# Shaping an antibody interface with Spore-associated protein A

The target is Spore-associated protein A from Micromonospora: MIERACRGALTVAVLTTAGLAVAAPARAAQADITVTSASAVTVYQLQVNGTVTCTGSTGAAHLSVSATQVLPFSFGTASMDVPCANGPVAWEILIFSGFGWQSFHQVIVNAQMTDDVQGADSTSGNWWA

The starting antibody Fv, numbered sequentially along each chain, is: VH: QVQLQESGPGLVKPSETLSLTCTVSGFLNPEDLWHWVRQAPGKGLEWLGVIINEQIQVYNTPFTSRLTISVDTSKNQFSLKLSSVTAADTAVYYCARMYERPFPHWGQGTLVTVSS VL: EIVLTQSPDFQSVTPKEKVTITCRASQSVGYYLHWYQQKPDQSPKLLIKHAKILSSGIPSRFSGSGSGTDFTLTINSLEAEDAATYYCQQSYSPDWTFGQGTKLEIK

Predicted structure:
Amino acid sequence: MIERACRGALTVAVLTTAGLAVAAPARAAQADITVTSASAVTVYQLQVNGTVTCTGSTGAAHLSVSATQVLPFSFGTASMDVPCANGPVAWEILIFSGFGWQSFHQVIVNAQMTDDVQGADSTSGNWWA
Amino acid sequence: QVQLQESGPGLVKPSETLSLTCTVSGFLNPEDLWHWVRQAPGKGLEWLGVIINEQIQVYNTPFTSRLTISVDTSKNQFSLKLSSVTAADTAVYYCARMYERPFPHWGQGTLVTVSS
Amino acid sequence: EIVLTQSPDFQSVTPKEKVTITCRASQSVGYYLHWYQQKPDQSPKLLIKHAKILSSGIPSRFSGSGSGTDFTLTINSLEAEDAATYYCQQSYSPDWTFGQGTKLEIK
């Protein structure tokens, strides 16, 4: 019985022996989101890249991504839908901030996802914008 | 050009809620930063708060328990509610748009008097 | 909280004189300092953005200087219409704050 948790997520929670019936038990929807990079691509736009996994869903993952710089203060958020597939799906989002982004400064990124089978996950970290 | 207009009651009784609306001419761009600022008679300017991306509010610390800022994009409006008012809340209230960090656009201001 | 202290609070001046107003921040704000003019019964008007850059439509007799904690607004050759209250404002960190104001009157 394998349950996989990511930070802050309700991912709650698989396998069987081969040979006979291989119906997985009701597979805990594996919902997983990662952030792999963040950089200021213009004064007002931060590009954030990552992956999302939503096994057990044939619909979309609903992503919400936010970013913060502390001094000088900046903040922005954006959302997108990513089609679910078997395995990780790469995504890219542009986050606008009317305050502007400082290149070569830390940015705190928080990313959240939900899917249509009650899967959810979140992650956060620091990147060099 | 962006034009801002405050509206709402000019007189509010103590302990009640002050409620104002700012109407934005043209399009209320969700990427813009919409602020409220006030000025008591004969006094300086005091920033009250901002709404970011139509969803996230940042309030001046003394007002965090009393202030609500909200947006109605269908009406191109954003609003201020200040609860439990006293005479100290008597002021001219301005809505303002922040762009590239300063405030280049202000409404004309509306005086709200808190009196019995 | 970043406190902005303006000096002087009040100044009575003769037309065509040079006027200097200062703003001191309690901690560094970099260049995120802006100046506004407010005439009686009017909303504030942006004069100078980012310490030094004239806002659109502002006469060249206005200039700004400084960075970090010490900033100056200068009016070269004061005009009668420059009678107003002047405010500095920082946009570096919430809570965003204004100076207490400097009132200029014409003698």

All structures and binding outcomes here are computed predictions, and none has been measured in an experiment.

## The antibody loops around the target's phenylalanines

Round 1. What happens on mutating heavy-chain leucine 33 to phenylalanine and isoleucine 52 to valine?

Result: The modelled interface deteriorates sharply, so the starting design stays. Heavy-chain Leu33 originally rests against target Gly98 and Phe99, and Ile52 against target Phe75 and Phe99. The variant cannot be placed reliably. Enlarging one side chain while shortening the other may spoil the fit around Phe99.

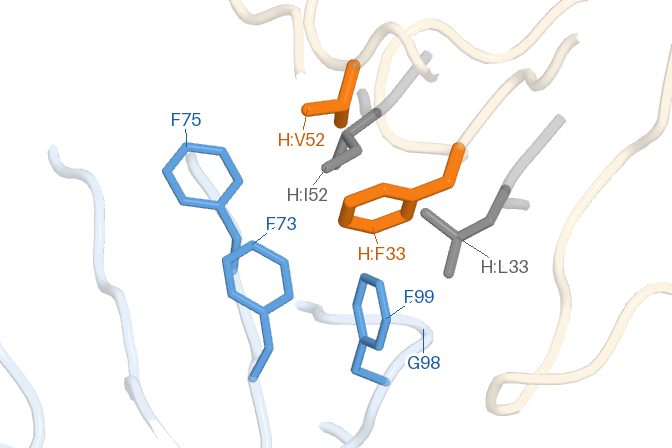
Heavy-chain leucine 33 to phenylalanine and isoleucine 52 to valine, with old side chains gray, new ones orange, and target Phe73, Phe75, Gly98 and Phe99 blue. Throughout, dashed lines are the polar contacts of just the one model drawn; the description keeps to bonds found in a majority of the models.

Round 2. What about heavy-chain glutamate 31 to valine with light-chain serine 93 to alanine?

Result: Predicted affinity is essentially unchanged, and neither mutation is kept. In a shifted pose, Val31 retains glutamate's contact with target Phe96 and adds target Tyr44. Ala93, like serine, only grazes target Leu71 and Phe73.

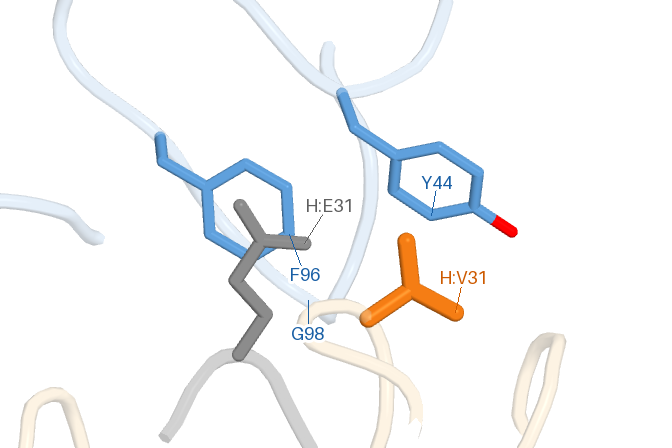
Heavy-chain glutamate 31 to valine near target Tyr44, Phe96 and Gly98, with the old binder overlaid on the new pose.

Round 3. How does mutating light-chain tyrosine 32 to phenylalanine affect the design?

Result: Predicted affinity increases, making this the best design so far. The ring still lies against target Pro72, while removing the hydroxyl removes a hydrogen bond to target Gln102. That bond may not have repaid the cost of drawing the hydroxyl out of water.

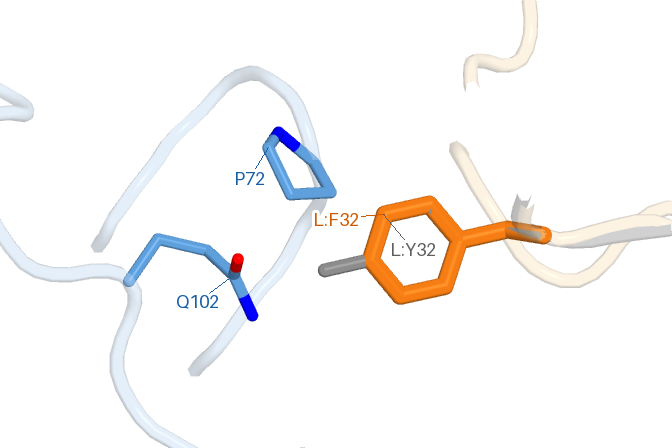
Light-chain tyrosine 32 to phenylalanine near target Pro72 and Gln102, with the old binder overlaid on the new pose.

Round 4. What follows from heavy-chain leucine 33 to isoleucine and glutamate 100 to tyrosine?

Result: The modelled interface improves, and both mutations carry forward. Glu100 only brushes target Tyr44, whereas Tyr100 settles against target Tyr44, Phe96 and Gly98, a patch that plausibly suits a ring better than a charge. Ile33 retains target Gly98 and Phe99. Elsewhere in the heavy chain, Ile52 gains target Phe73 and Asn53 loses its hydrogen bond to the target Thr77 backbone. This round cannot apportion the credit.

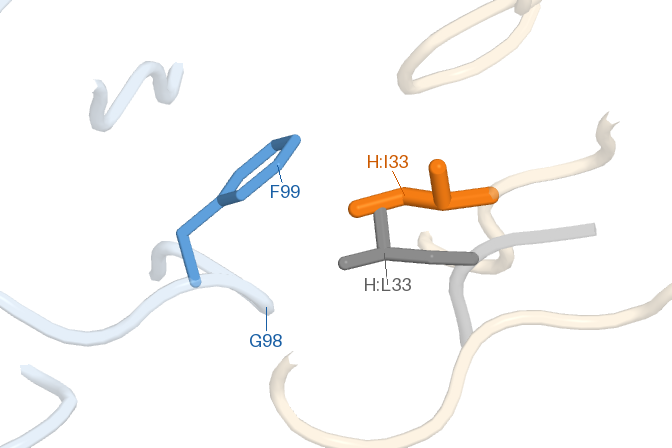
Heavy-chain leucine 33 to isoleucine beside target Gly98 and Phe99.

Round 5. What comes of heavy-chain isoleucine 56 to leucine and methionine 98 to aspartate, plus light-chain proline 94 to alanine?

Result: The variant is predicted to bind more tightly and becomes the best design so far. Leu56 keeps the contact with target Phe75, and Ala94 the one with target Phe73. Asp98 largely gives up methionine's contact with target Phe99, while heavy-chain Gln55 now meets target Thr77. These contacts do not clearly explain the gain.

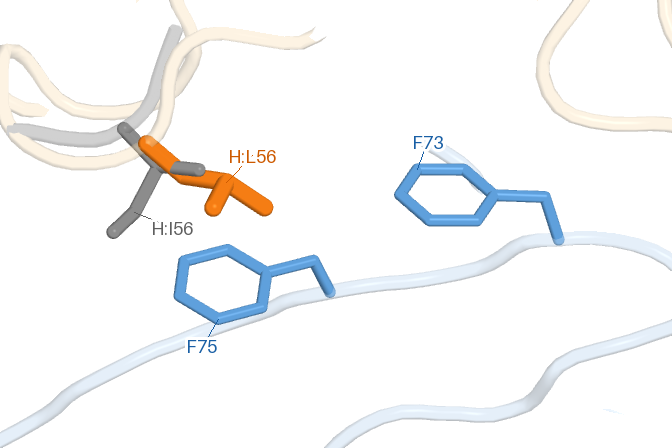
Heavy-chain isoleucine 56 to leucine beside target Phe73 and Phe75.

## CDR-H2 and the target strand

Round 6. What does mutating heavy-chain asparagine 53 to glutamate do?

Result: The modelled interaction stays about as strong, and the mutation is not adopted. Asn53 scarcely reaches target Gly76 and Thr77. The longer Glu53 lies against Gly76 and hydrogen-bonds to the Thr77 backbone, but the cost of partly burying a charge may cancel that benefit.

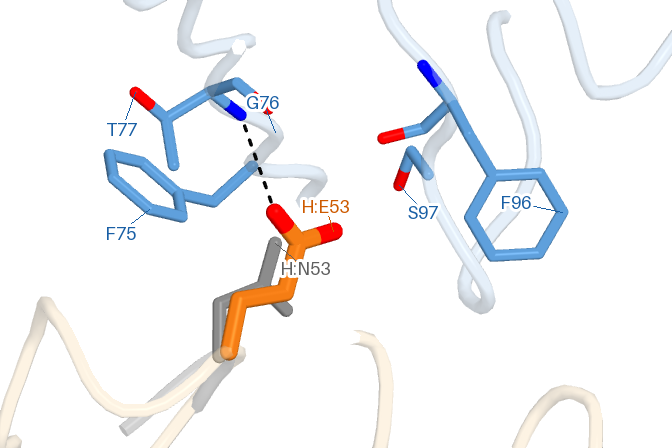
Heavy-chain asparagine 53 to glutamate with target Phe75, Gly76, Thr77, Phe96 and Ser97.

Round 7. How do heavy-chain isoleucine 52 to phenylalanine and proline 104 to alanine fare alongside light-chain tryptophan 96 to glutamine?

Result: Predicted affinity decreases steeply, and the mutations are dropped. Phe52 keeps target Phe75 and Phe99 but loses Phe73. Gln96 only skims target Phe99, where tryptophan covers both Phe73 and Phe99. Heavy-chain Gln55 also leaves target Thr77, and Tyr100 trades target Gly98 for Val43. Lost packing around Phe73 is a likely cause, although position 104, without lasting target contact in either form, could affect loop shape.

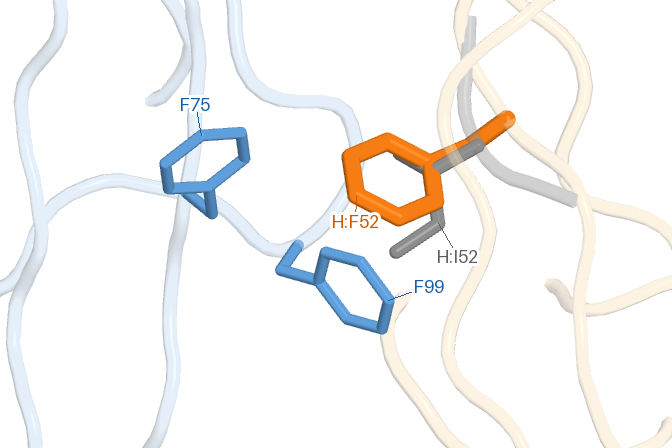
Heavy-chain isoleucine 52 to phenylalanine near target Phe75 and Phe99, with the old binder overlaid on the new pose.

## The target loops bearing Phe73 and Phe99

Round 8. What is the effect of heavy-chain isoleucine 33 to proline and tyrosine 100 to aspartate, with light-chain tyrosine 92 to arginine?

Result: The variant greatly underperforms in silico and is set aside, with no dependable pose to inspect. Beforehand, Ile33 meets target Gly98 and Phe99, and Tyr100 meets target Tyr44, Phe96 and Gly98. Tyr92 covers target Leu71 and Pro72 and shares a backbone hydrogen bond with Phe73. Charges probably suit these nonpolar surfaces poorly, and proline may distort its loop.

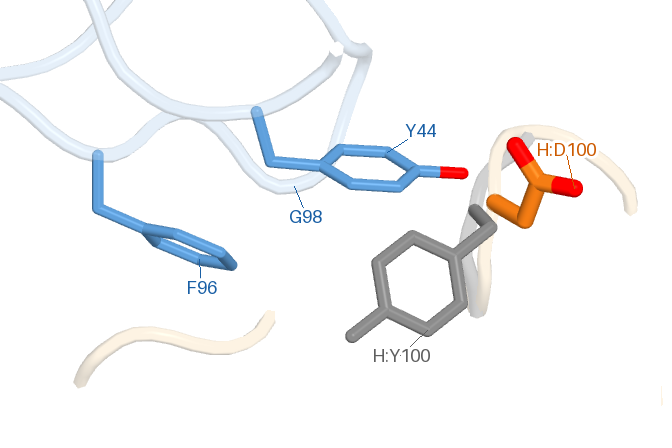
Heavy-chain tyrosine 100 to aspartate near target Tyr44, Phe96 and Gly98, with the variant overlaid on the earlier pose.

Round 9. What about heavy-chain arginine 101 to valine, with light-chain serine 93 to isoleucine and alanine 94 to valine?

Result: The modelled interaction gets much weaker, and nothing carries forward. Arg101 had hydrogen-bonded to the backbone of target Phe73 and Phe99 while leaning on Phe99. Ala94 had touched target Phe73, with Ser93 on the fringe. Valine's side chain cannot supply arginine's bonds, a plausible cause, but the variant's placement is too uncertain to tell.

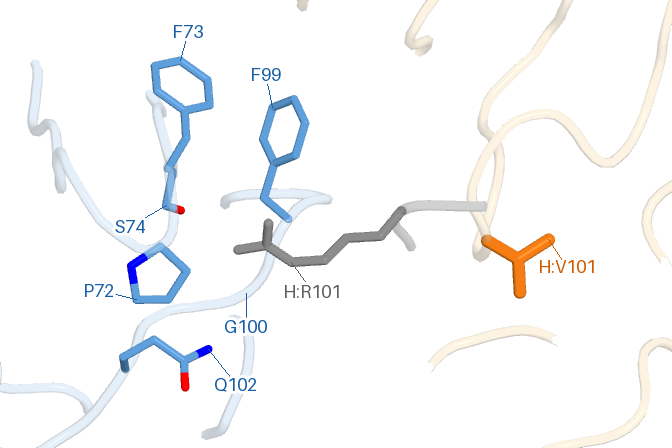
Heavy-chain arginine 101 to valine near target Phe73, Phe99 and their neighbours, with the variant overlaid on the earlier pose.

Round 10. What happens when heavy-chain glutamate 31 to valine is paired with heavy-chain isoleucine 33 to phenylalanine?

Result: The design is predicted to bind more weakly and is not kept. The pose moves, and position 31 loses target Phe96. Phe33 keeps target Phe99 but exchanges Gly98 for Phe73, while heavy-chain Asp98 gains Phe99 and Ile52 loses it. Since Val31 appears tolerated in round 2, the bulky ring is the likelier cause.

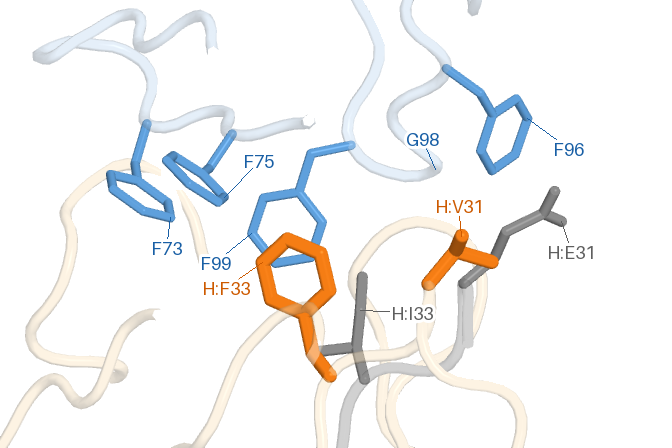
Heavy-chain isoleucine 33 to phenylalanine and glutamate 31 to valine with target Phe73, Phe75, Phe96, Gly98 and Phe99.

Round 11. How does the design respond to heavy-chain leucine 56 to alanine and arginine 101 to asparagine?

Result: The modelled interface deteriorates severely, and both mutations are discarded. Ala56 still meets target Phe75 in an altered pose, but heavy-chain Gln55 leaves target Thr77. Asn101 loses arginine's hydrogen bonds and hardly reaches target Gly98 and Phe99, suggesting that polarity without length is insufficient here.

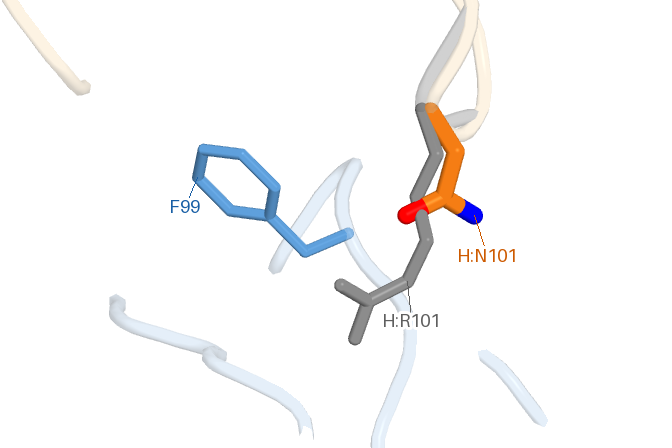
Heavy-chain arginine 101 to asparagine near target Phe99, with the old binder overlaid on the new pose.

Round 12. What do heavy-chain glutamine 55 to glycine and light-chain tryptophan 96 to glutamine do together?

Result: Predicted affinity decreases, so the best design so far stands. Gly55 gives up target Thr77, while Gln96 loses target Phe73 and most of the contact with Phe99. As in round 7, a smaller polar side chain seems a poor substitute for tryptophan's broad ring, though neither round isolates it.

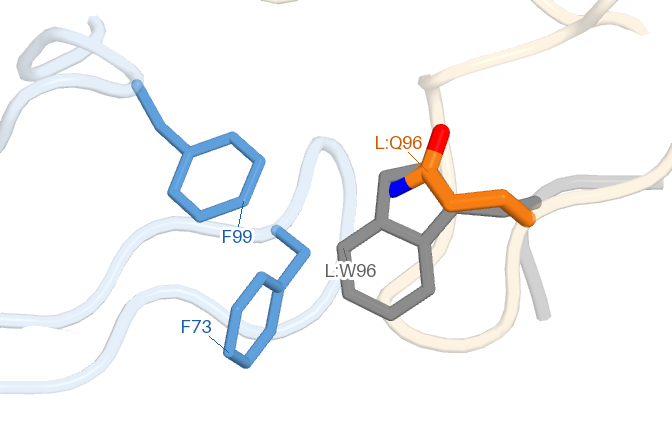
Light-chain tryptophan 96 to glutamine beside target Phe73 and Phe99.

Round 13. What if the only mutation is heavy-chain isoleucine 33 to leucine?

Result: The variant is predicted to bind far more weakly, so Ile33 stays. Leu33 keeps target Phe99 but loses Gly98, and heavy-chain Asp98 gains contact with Phe99. The isomers differ only in branching, which points to shape. Leucine does reach Gly98 in the starting design, so the preference may depend on the mutations adopted since.

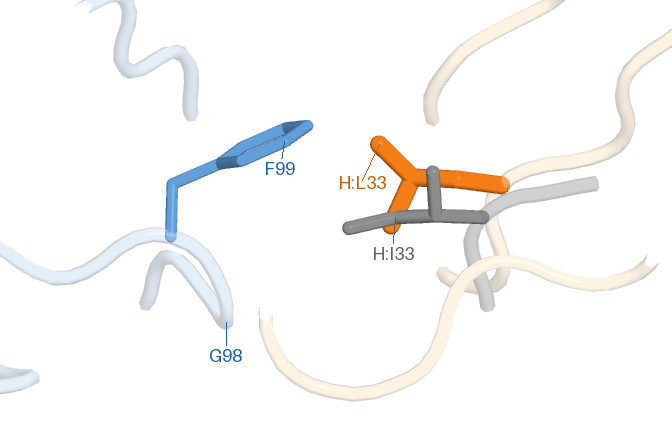
Heavy-chain isoleucine 33 to leucine beside target Gly98 and Phe99.

## The light-chain rim and CDR-H3

Round 14. What follows from light-chain serine 93 to aspartate?

Result: Predicted affinity holds roughly level, and serine is retained. Asp93 rests against target Leu71, whereas serine merely brushes Leu71 and Phe73. Together with round 2, this suggests a peripheral position that tolerates small side chains.

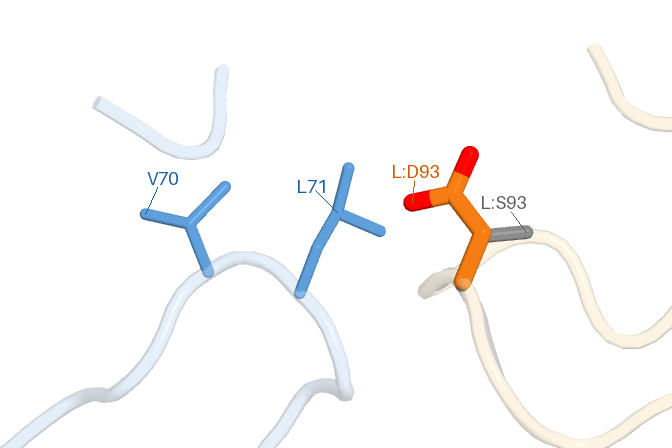
Light-chain serine 93 to aspartate near target Val70 and Leu71, with the old binder overlaid on the new pose.

Round 15. How do heavy-chain glutamine 55 to methionine and arginine 101 to tyrosine fare with light-chain phenylalanine 32 to leucine?

Result: The modelled interaction gets far weaker, and the mutations are dropped. Tyr101 preserves the packing and backbone hydrogen bond at target Phe99 but loses the bond to Phe73. Leu32 nearly loses target Pro72, while Met55 keeps target Thr77 and adds Phe75.

Elsewhere, heavy-chain Glu31, Ile33 and Tyr100 lose target Phe96, Gly98 and Tyr44 respectively, although Leu56 gains target Phe73 and Tyr100 gains target Phe99. The new nonpolar contacts apparently cannot offset the losses, which include arginine's bridge between the target loops.

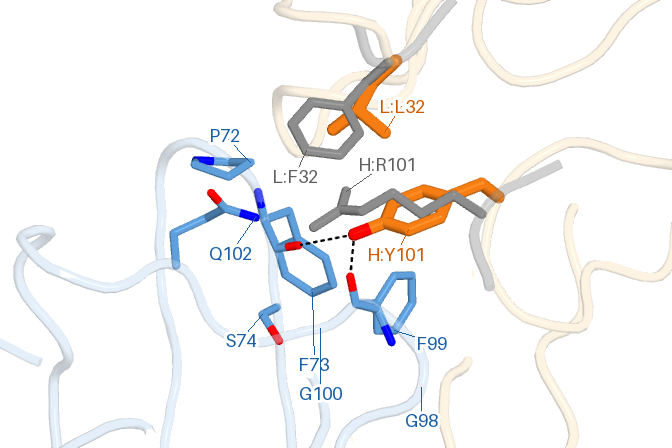
Heavy-chain arginine 101 to tyrosine and light-chain phenylalanine 32 to leucine with target Pro72, Phe73, Phe99 and their neighbours.

Round 16. What comes of heavy-chain leucine 56 to isoleucine and tyrosine 100 to alanine, plus light-chain phenylalanine 32 to tryptophan?

Result: The variant underperforms in silico and is not adopted. Ile56 retains target Phe75, and Trp32 keeps target Pro72 while adding Gln102. Ala100, however, loses target Phe96 and only grazes Tyr44 and Gly98, and heavy-chain Gln55 leaves target Thr77. Losing the tyrosine ring is the likeliest explanation, consistent with round 4.

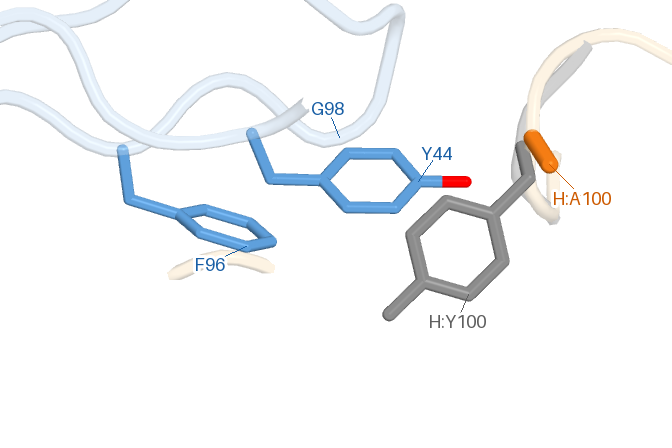
Heavy-chain tyrosine 100 to alanine beside target Tyr44, Phe96 and Gly98.

## The whole interface

The best design overall comes from round 5 and is predicted to bind far more tightly than the start. Its new residues are heavy-chain Ile33, Leu56, Asp98 and Tyr100, and light-chain Phe32 and Ala94.

Its sequence is: VH: QVQLQESGPGLVKPSETLSLTCTVSGFLNPEDIWHWVRQAPGKGLEWLGVIINEQLQVYNTPFTSRLTISVDTSKNQFSLKLSSVTAADTAVYYCARDYYRPFPHWGQGTLVTVSS VL: EIVLTQSPDFQSVTPKEKVTITCRASQSVGYFLHWYQQKPDQSPKLLIKHAKILSSGIPSRFSGSGSGTDFTLTINSLEAEDAATYYCQQSYSADWTFGQGTKLEIK

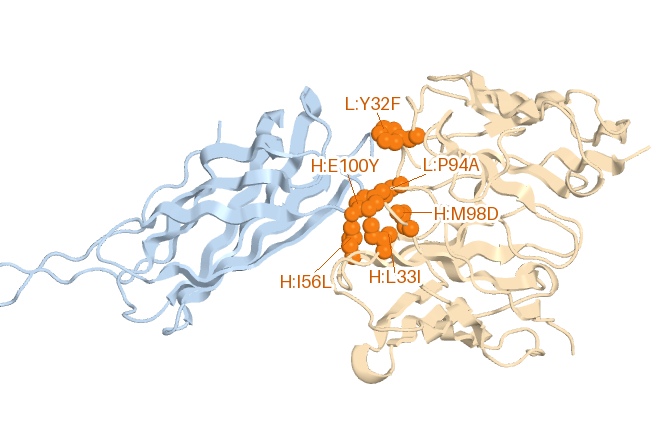
The final complex, with the target pale blue, the binder pale orange and side chains that differ from the start as orange spheres.

What does this target want from a binder? The predictions favor closely fitted nonpolar side chains around target Phe73, Phe75 and Phe99, supplied by heavy-chain Ile33, Ile52 and Leu56 and light-chain Ala94 and Trp96. They also favor aromatic rings at heavy-chain position 100, facing target Tyr44 and Phe96, and at light-chain positions 32 and 92, facing target Pro72. Heavy-chain Arg101 provides a long hydrogen-bond donor that reaches the backbone of target Phe73 and Phe99.

Single mutations directly support isoleucine over leucine at heavy-chain position 33 and phenylalanine over tyrosine at light-chain position 32, while the other preferences are inferred from combined mutations. Extra contacts at heavy-chain positions 31 and 53 or light-chain position 93 bring no clear predicted gain. The predictions argue against replacing heavy-chain Arg101, resizing heavy-chain Ile33 or Ile52, or exchanging the binder's contacting aromatic rings for small, polar or charged side chains.